Interviewer: The target is the UPF0213 protein from Candidatus Pelagibacterales, possibly just one domain of it: MFRIMKFYVYIIGTTNPKPRTYVGWSNNIDKRISAHNASKGAKYTRGSKWKLLYKEIFESKSDAMKREIVLKKDRKLRTQLRKKLV

The starting nanobody, numbered sequentially, is: QVQLVESGGGLVQAGDSLRLSCAASGRTDSPTAMGWFRQALGKEREFVAVINWSGDRTYYTDSVKGRFTISRDNAKNTVYLQMNSLKPEDTAVYYCARDKEPIFSRRSPEEDFAYWGQGTQVTVSS

Co-folded model of the target and the binder:
Amino acid sequence: MFRIMKFYVYIIGTTNPKPRTYVGWSNNIDKRISAHNASKGAKYTRGSKWKLLYKEIFESKSDAMKREIVLKKDRKLRTQLRKKLV
Amino acid sequence: QVQLVESGGGLVQAGDSLRLSCAASGRTDSPTAMGWFRQALGKEREFVAVINWSGDRTYYTDSVKGRFTISRDNAKNTVYLQMNSLKPEDTAVYYCARDKEPIFSRRSPEEDFAYWGQGTQVTVSS
Repeated sequence: MFRIMKFYVYIIGTTNPKPRTYVGWSNNIDKRISAHNASKGAKYTRGSKWKLLYKEIFESKSDAMKREIVLKKDRKLRTQLRKKLV
Repeated sequence: QVQLVESGGGLVQAGDSLRLSCAASGRTDSPTAMGWFRQALGKEREFVAVINWSGDRTYYTDSVKGRFTISRDNAKNTVYLQMNSLKPEDTAVYYCARDKEPIFSRRSPEEDFAYWGQGTQVTVSS
């Protein structure tokens, strides 16, 4: 396969039922957020409408997966992003 | 609207160190990347360094790796460039820049930065 693939670690946010965030990774961020918004993404994201708040771009799946773990623990960044939801 | 003001430039000798500061004001609540660019006389502006909001991802142009360090203090809305082992080739106007979008990638093209400072002159004599 000769196609150059981009991988994303993203943070999405919602205000329903309260301001909250979710961290994930994908090679197709638009499709993945649409899946979350159709309640086909993850258990935590079901039943709400989510918008993209932040992304980081990688050229390897492994790097994106490692970064996802780091961003899940970055409470300062997620708190700052959550403030912008209101 | 974000305003960026650089300081810390000056005239130094080869081998010296300088620390540049860039204070951001205005609507700085978005957690966006900040970076440094430089422009030598008669040349195009070139990328120097970029740092994400959390401060845990940084990238440098090859000619400054190991000598320059970018850092930021989000409580002060300020980004720094520590420049060690300065060379005459580092002579340039140094510009601070801030991204408009909360995105980070290994290379941040100049066109992705929405806000720019006025620049500060660094002159390194041999």

Designer: All structures and binding outcomes here are computed rather than measured.

Interviewer: What happens in the first trial, R to L at position 57 in CDR2?

Designer: The modelled interaction gets stronger. The arginine formed a salt bridge with target E56 and touched target F58, but also crowded the like-charged target R67. Leucine gives up the bridge and rests against R67 without repulsion, which may explain the gain. Binder R107 also picks up a salt bridge to target E59. We keep L57.

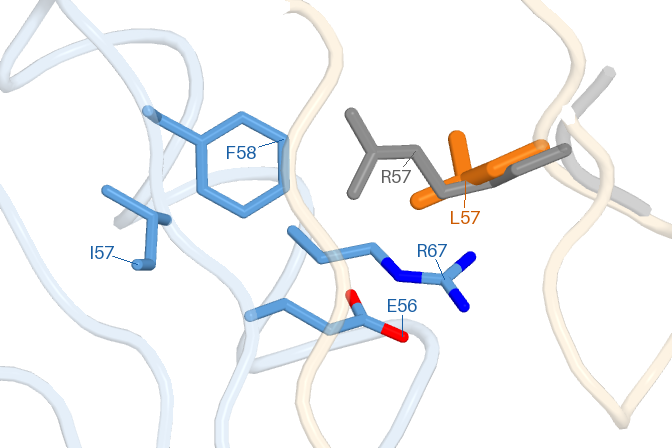
R to L at position 57 near target E56, F58 and R67, with the old side chain gray, the new one orange and target residues blue. These views use one predicted model apiece and draw its polar contacts as dashes; the text counts only contacts that most of the models share.

Interviewer: And F to M at position 104, in CDR3?

Designer: It scores below the best design so far. The backbone hydrogen bonds to target K55 and I57, on a strand, survive, and methionine adds contact with target E56. However, binder R107 loses its bridge. The rigid ring may support this loop better than a flexible chain.

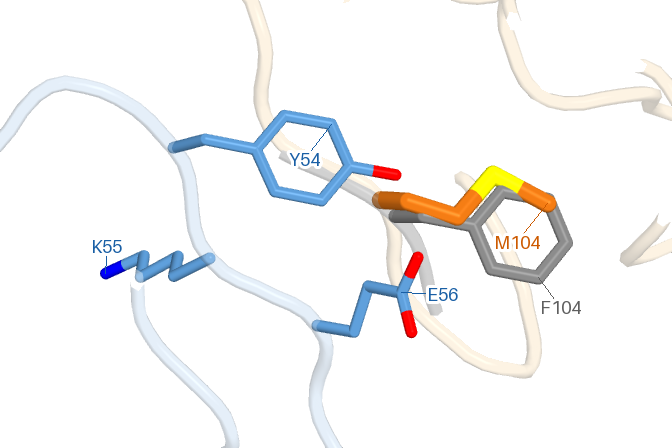
F to M at position 104, beside target Y54, K55 and E56.

Interviewer: What about L to I at position 57?

Designer: The predicted effect is negative. Both isomers touch target R67, so the contacts don't explain it. Branching closer to the backbone may fit less comfortably.

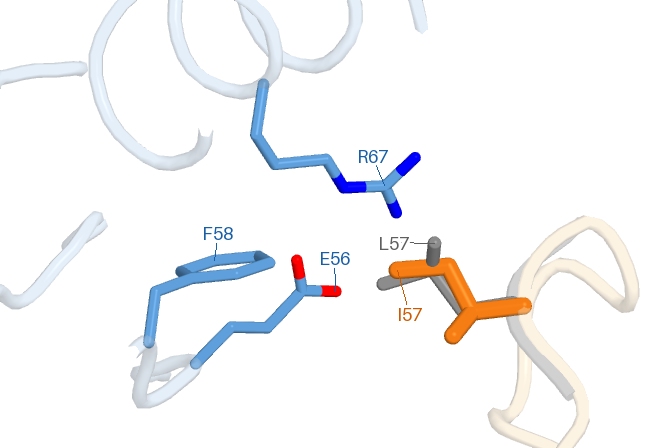
L to I at position 57, beside target E56, F58 and R67.

Interviewer: How does P to S at position 102, in CDR3, fare?

Designer: It is expected to be a weaker binder. Serine retains proline's contact with target Y54 and backbone hydrogen bond to target K55, and adds a hydrogen bond to target K84. Perhaps proline's stiffening of the loop is worth more.

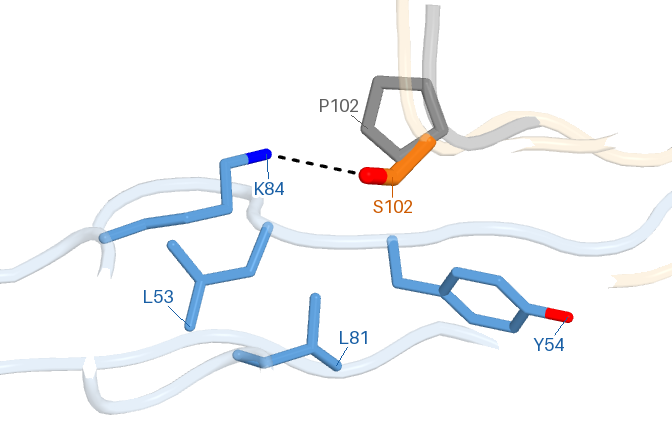
P to S at position 102, near target Y54 and K84.

Interviewer: And S to D at position 105, also in CDR3?

Designer: It scores about level with the best design so far. Aspartate touches target I57 as serine does, and its charge finds no partner. Serine stays.

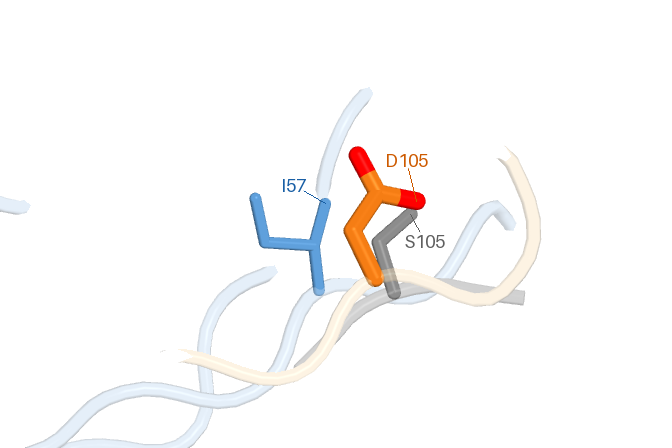
S to D at position 105, beside target I57.

Interviewer: What does P to V at position 102 do?

Designer: The modelled interaction weakens. Valine still meets target Y54, but the backbone hydrogen bond to target K55 disappears, again suggesting that proline helps shape the loop.

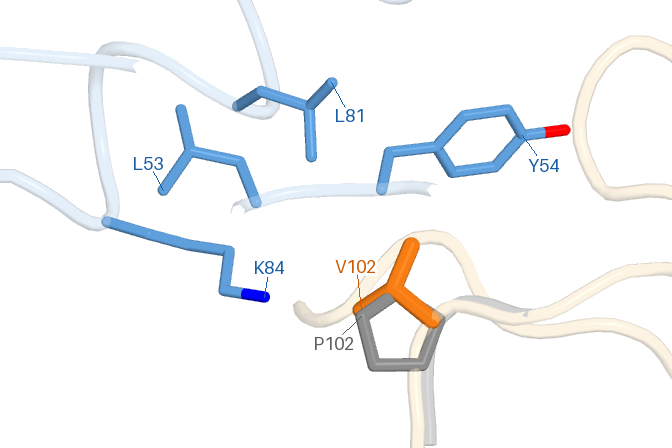
P to V at position 102, near target L53 and Y54.

Interviewer: Suppose P to V at position 31, in CDR1, comes with F to M at position 104?

Designer: The pair scores below the best design so far. Valine keeps proline's contacts with L77 and L81 on a target helix and adds target Y54 and Q80. Methionine again holds the backbone bonds and touches target E56. Since it was unfavorable alone, valine's own effect is unclear.

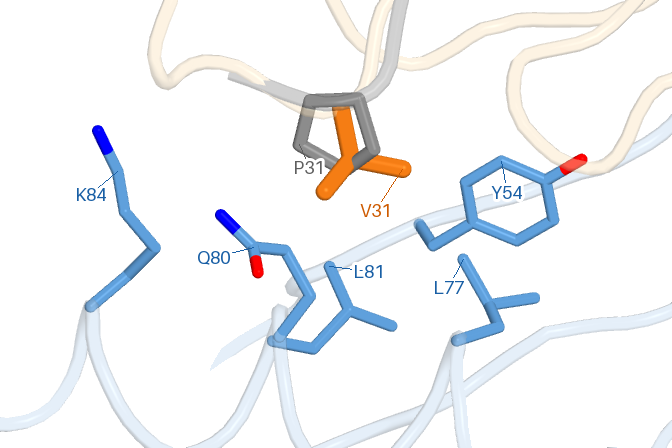
P to V at position 31, near target Y54, L77, Q80 and L81.

Interviewer: What about D to V at position 29, in CDR1, with S to F at position 105?

Designer: The predicted effect is neutral, so neither is kept. Position 29 loses its backbone hydrogen bond to target Q80, while phenylalanine reaches beyond target I57 to K6 and E59. A loss and a gain may cancel, though this trial can't separate them.

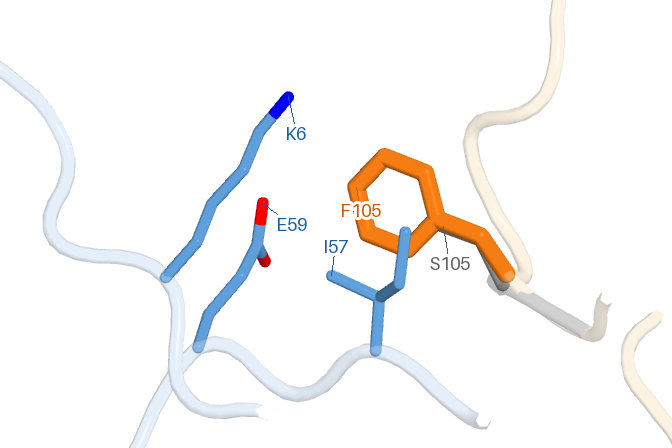
S to F at position 105, near target K6, I57 and E59.

Interviewer: And P to Y at position 102?

Designer: A weaker binder is expected. Tyrosine preserves the contact with target Y54 and the backbone bond to K55, and also reaches target L53. Extra surface apparently doesn't replace proline's constrained backbone.

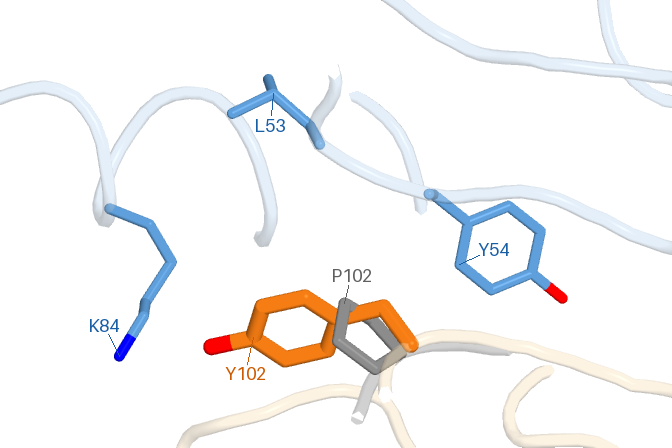
P to Y at position 102, beside target L53 and Y54.

Interviewer: How about I to H at position 103 with F to L at position 104?

Designer: Together they weaken the modelled interaction. Isoleucine lay against target K55 and I57, whereas the more polar histidine touches only K55. Leucine maintains the backbone bonds but lacks the aromatic ring. Either substitution could be responsible.

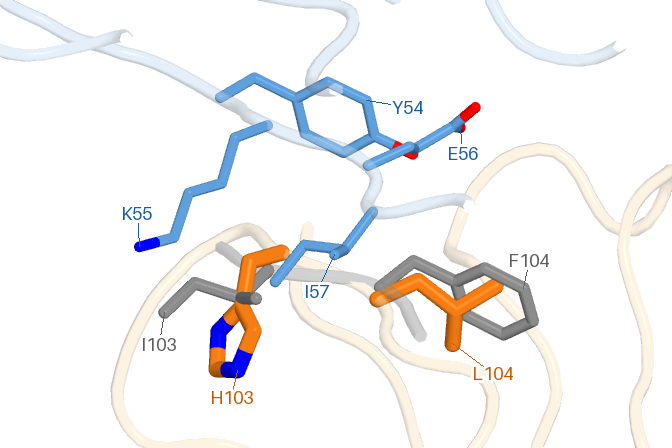
I to H at position 103 and F to L at position 104, along target Y54 to I57.

Interviewer: What comes of D to L at position 29 with S to K at position 105?

Designer: The predicted effect is negative. Position 29 loses its backbone bond to target Q80 and makes no lasting contact. Lysine, like serine, only touches target I57, so nothing obvious offsets that loss, although either change could contribute.

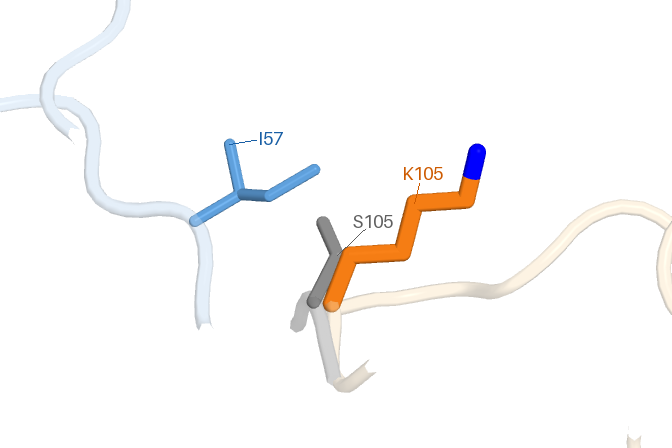
S to K at position 105, beside target I57.

Interviewer: And D to G at position 56, in CDR2?

Designer: That scores far below the best design so far. Aspartate formed a salt bridge with target R67, despite lying near the like-charged target D74. With glycine, the binder can't be placed reliably, so I can only infer that the bridge is an anchor.

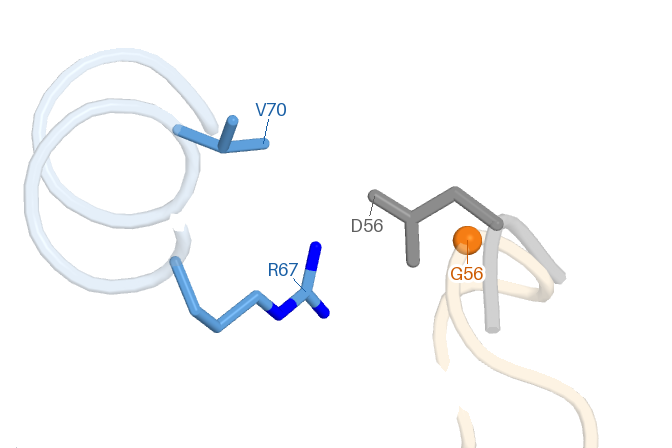
D to G at position 56, near target R67 and V70.

Interviewer: What does L to W at position 57 give?

Designer: A much weaker modelled interaction. Tryptophan touches target F58 but abandons leucine's contact with target R67. It may be too bulky to sit where leucine does.

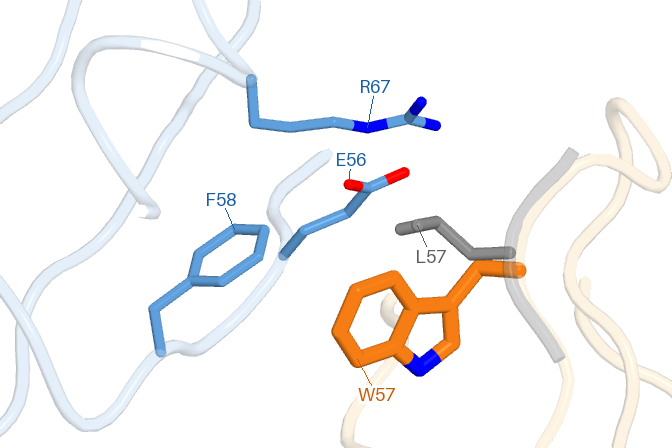
L to W at position 57, near target F58 and R67.

Interviewer: And L to H at the same position?

Designer: The predicted effect is strongly negative. No trustworthy binding arrangement emerges, so there are no new contacts to interpret. A polar ring may be a poor substitute for leucine against target R67.

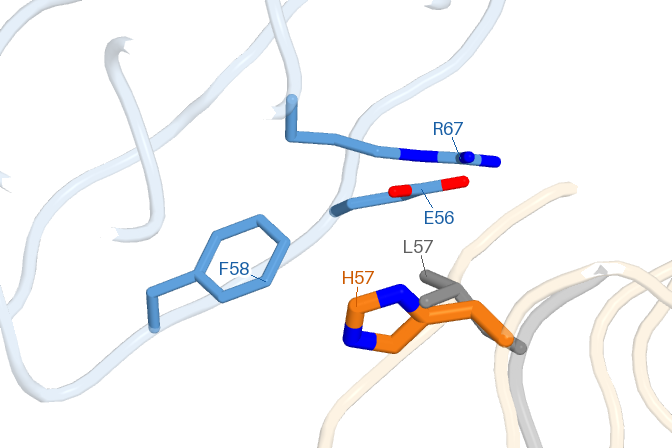
L to H at position 57, near target E56, F58 and R67.

Interviewer: What about Y to N at position 59, in CDR2, with I to V at position 103?

Designer: This is expected to be a stronger binder, and both substitutions carry forward. Tyrosine only grazed target F58, and asparagine has no consistent contact. Valine keeps isoleucine's contacts with target K55 and I57 using a smaller side chain. The contacts don't explain the gain or show which change earns it.

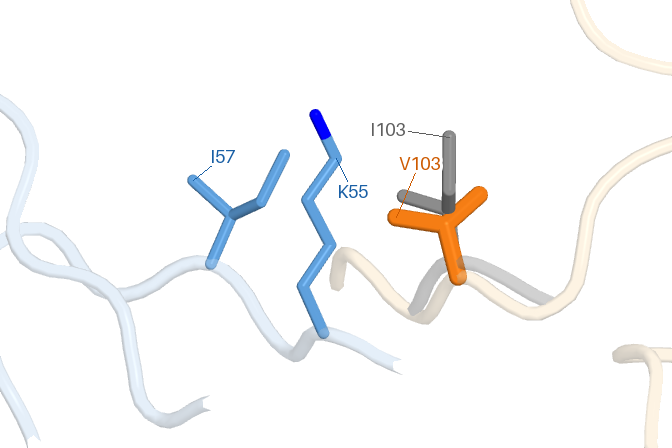
I to V at position 103, beside target K55 and I57.

Interviewer: Next, S to T at position 30, in CDR1, with F to L at position 104?

Designer: The modelled interaction gets much weaker. Serine's hydrogen bond to target K84 is lost, with threonine hardly reaching it. Leucine touches target I57, but the backbone bonds at position 104 vanish, and binder V103 and S105 lose contact with I57. The loop seems to slip along the strand, though neither substitution can be singled out.

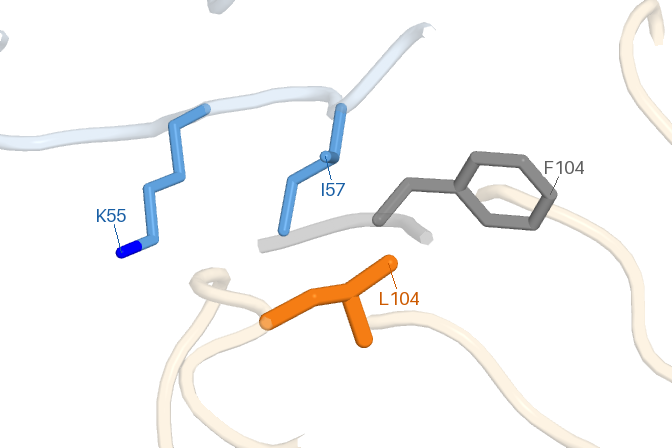
F to L at position 104 near target K55 and I57, with the old binder overlaid on the new pose.

Interviewer: How does F to M at position 104 fare now that N59 and V103 are present?

Designer: It scores far below the best design so far. The backbone bonds persist, and binder P31 and L57 gain contact with target Q80 and E56 respectively, but binder V103 loses target I57. Phenylalanine may help hold its neighbors in position.

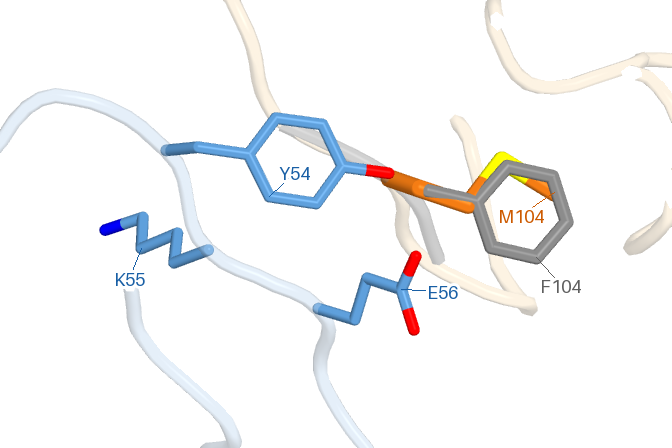
F to M at position 104, near target Y54, K55 and E56.

Interviewer: And S to Y at position 105?

Designer: The predicted effect is positive, and we keep it. Serine touched only target I57. Tyrosine also lies against target K6 and E59 and hydrogen-bonds to E59. A broad ring with a polar tip plausibly suits this mix of hydrophobic and charged surface.

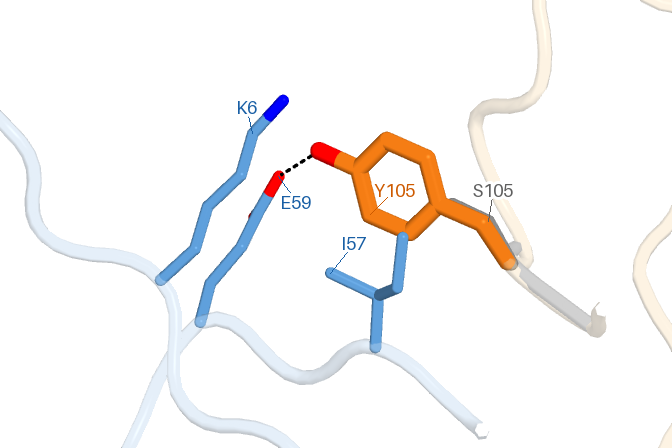
S to Y at position 105, near target K6, I57 and E59.

Interviewer: Which design is best overall?

Designer: The one carrying R to L at position 57, Y to N at position 59, I to V at position 103 and S to Y at position 105. It scores far above the start, with a confidently predicted interface: QVQLVESGGGLVQAGDSLRLSCAASGRTDSPTAMGWFRQALGKEREFVAVINWSGDLTNYTDSVKGRFTISRDNAKNTVYLQMNSLKPEDTAVYYCARDKEPVFYRRSPEEDFAYWGQGTQVTVSS

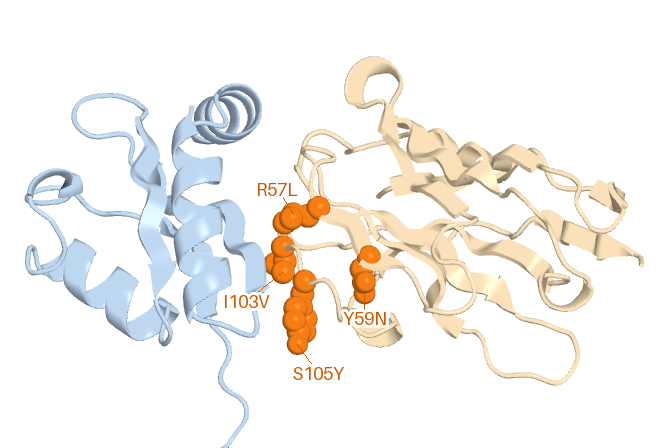
The final complex, with the target pale blue, the binder pale orange and side chains differing from the start as orange spheres.

Interviewer: So what does this target want from a binder?

Designer: The predictions favor a CDR3 whose backbone pairs with the target strand at K55 and I57. On the binder, that means proline at 102, a compact hydrophobic residue at 103 and phenylalanine at 104, with Y105 and R107 engaging target E59.

In CDR2, they favor aspartate at 56 and leucine at 57, both meeting target R67. Binder P31 and W53 cover the target helix around L77, while binder D29 and S54 hydrogen-bond to target Q80 and D74 respectively, though none of these was varied alone.

They disfavor removing the aspartate at 56, putting arginine, isoleucine or an aromatic ring at 57, and replacing P102 or F104, even when the replacement adds contacts.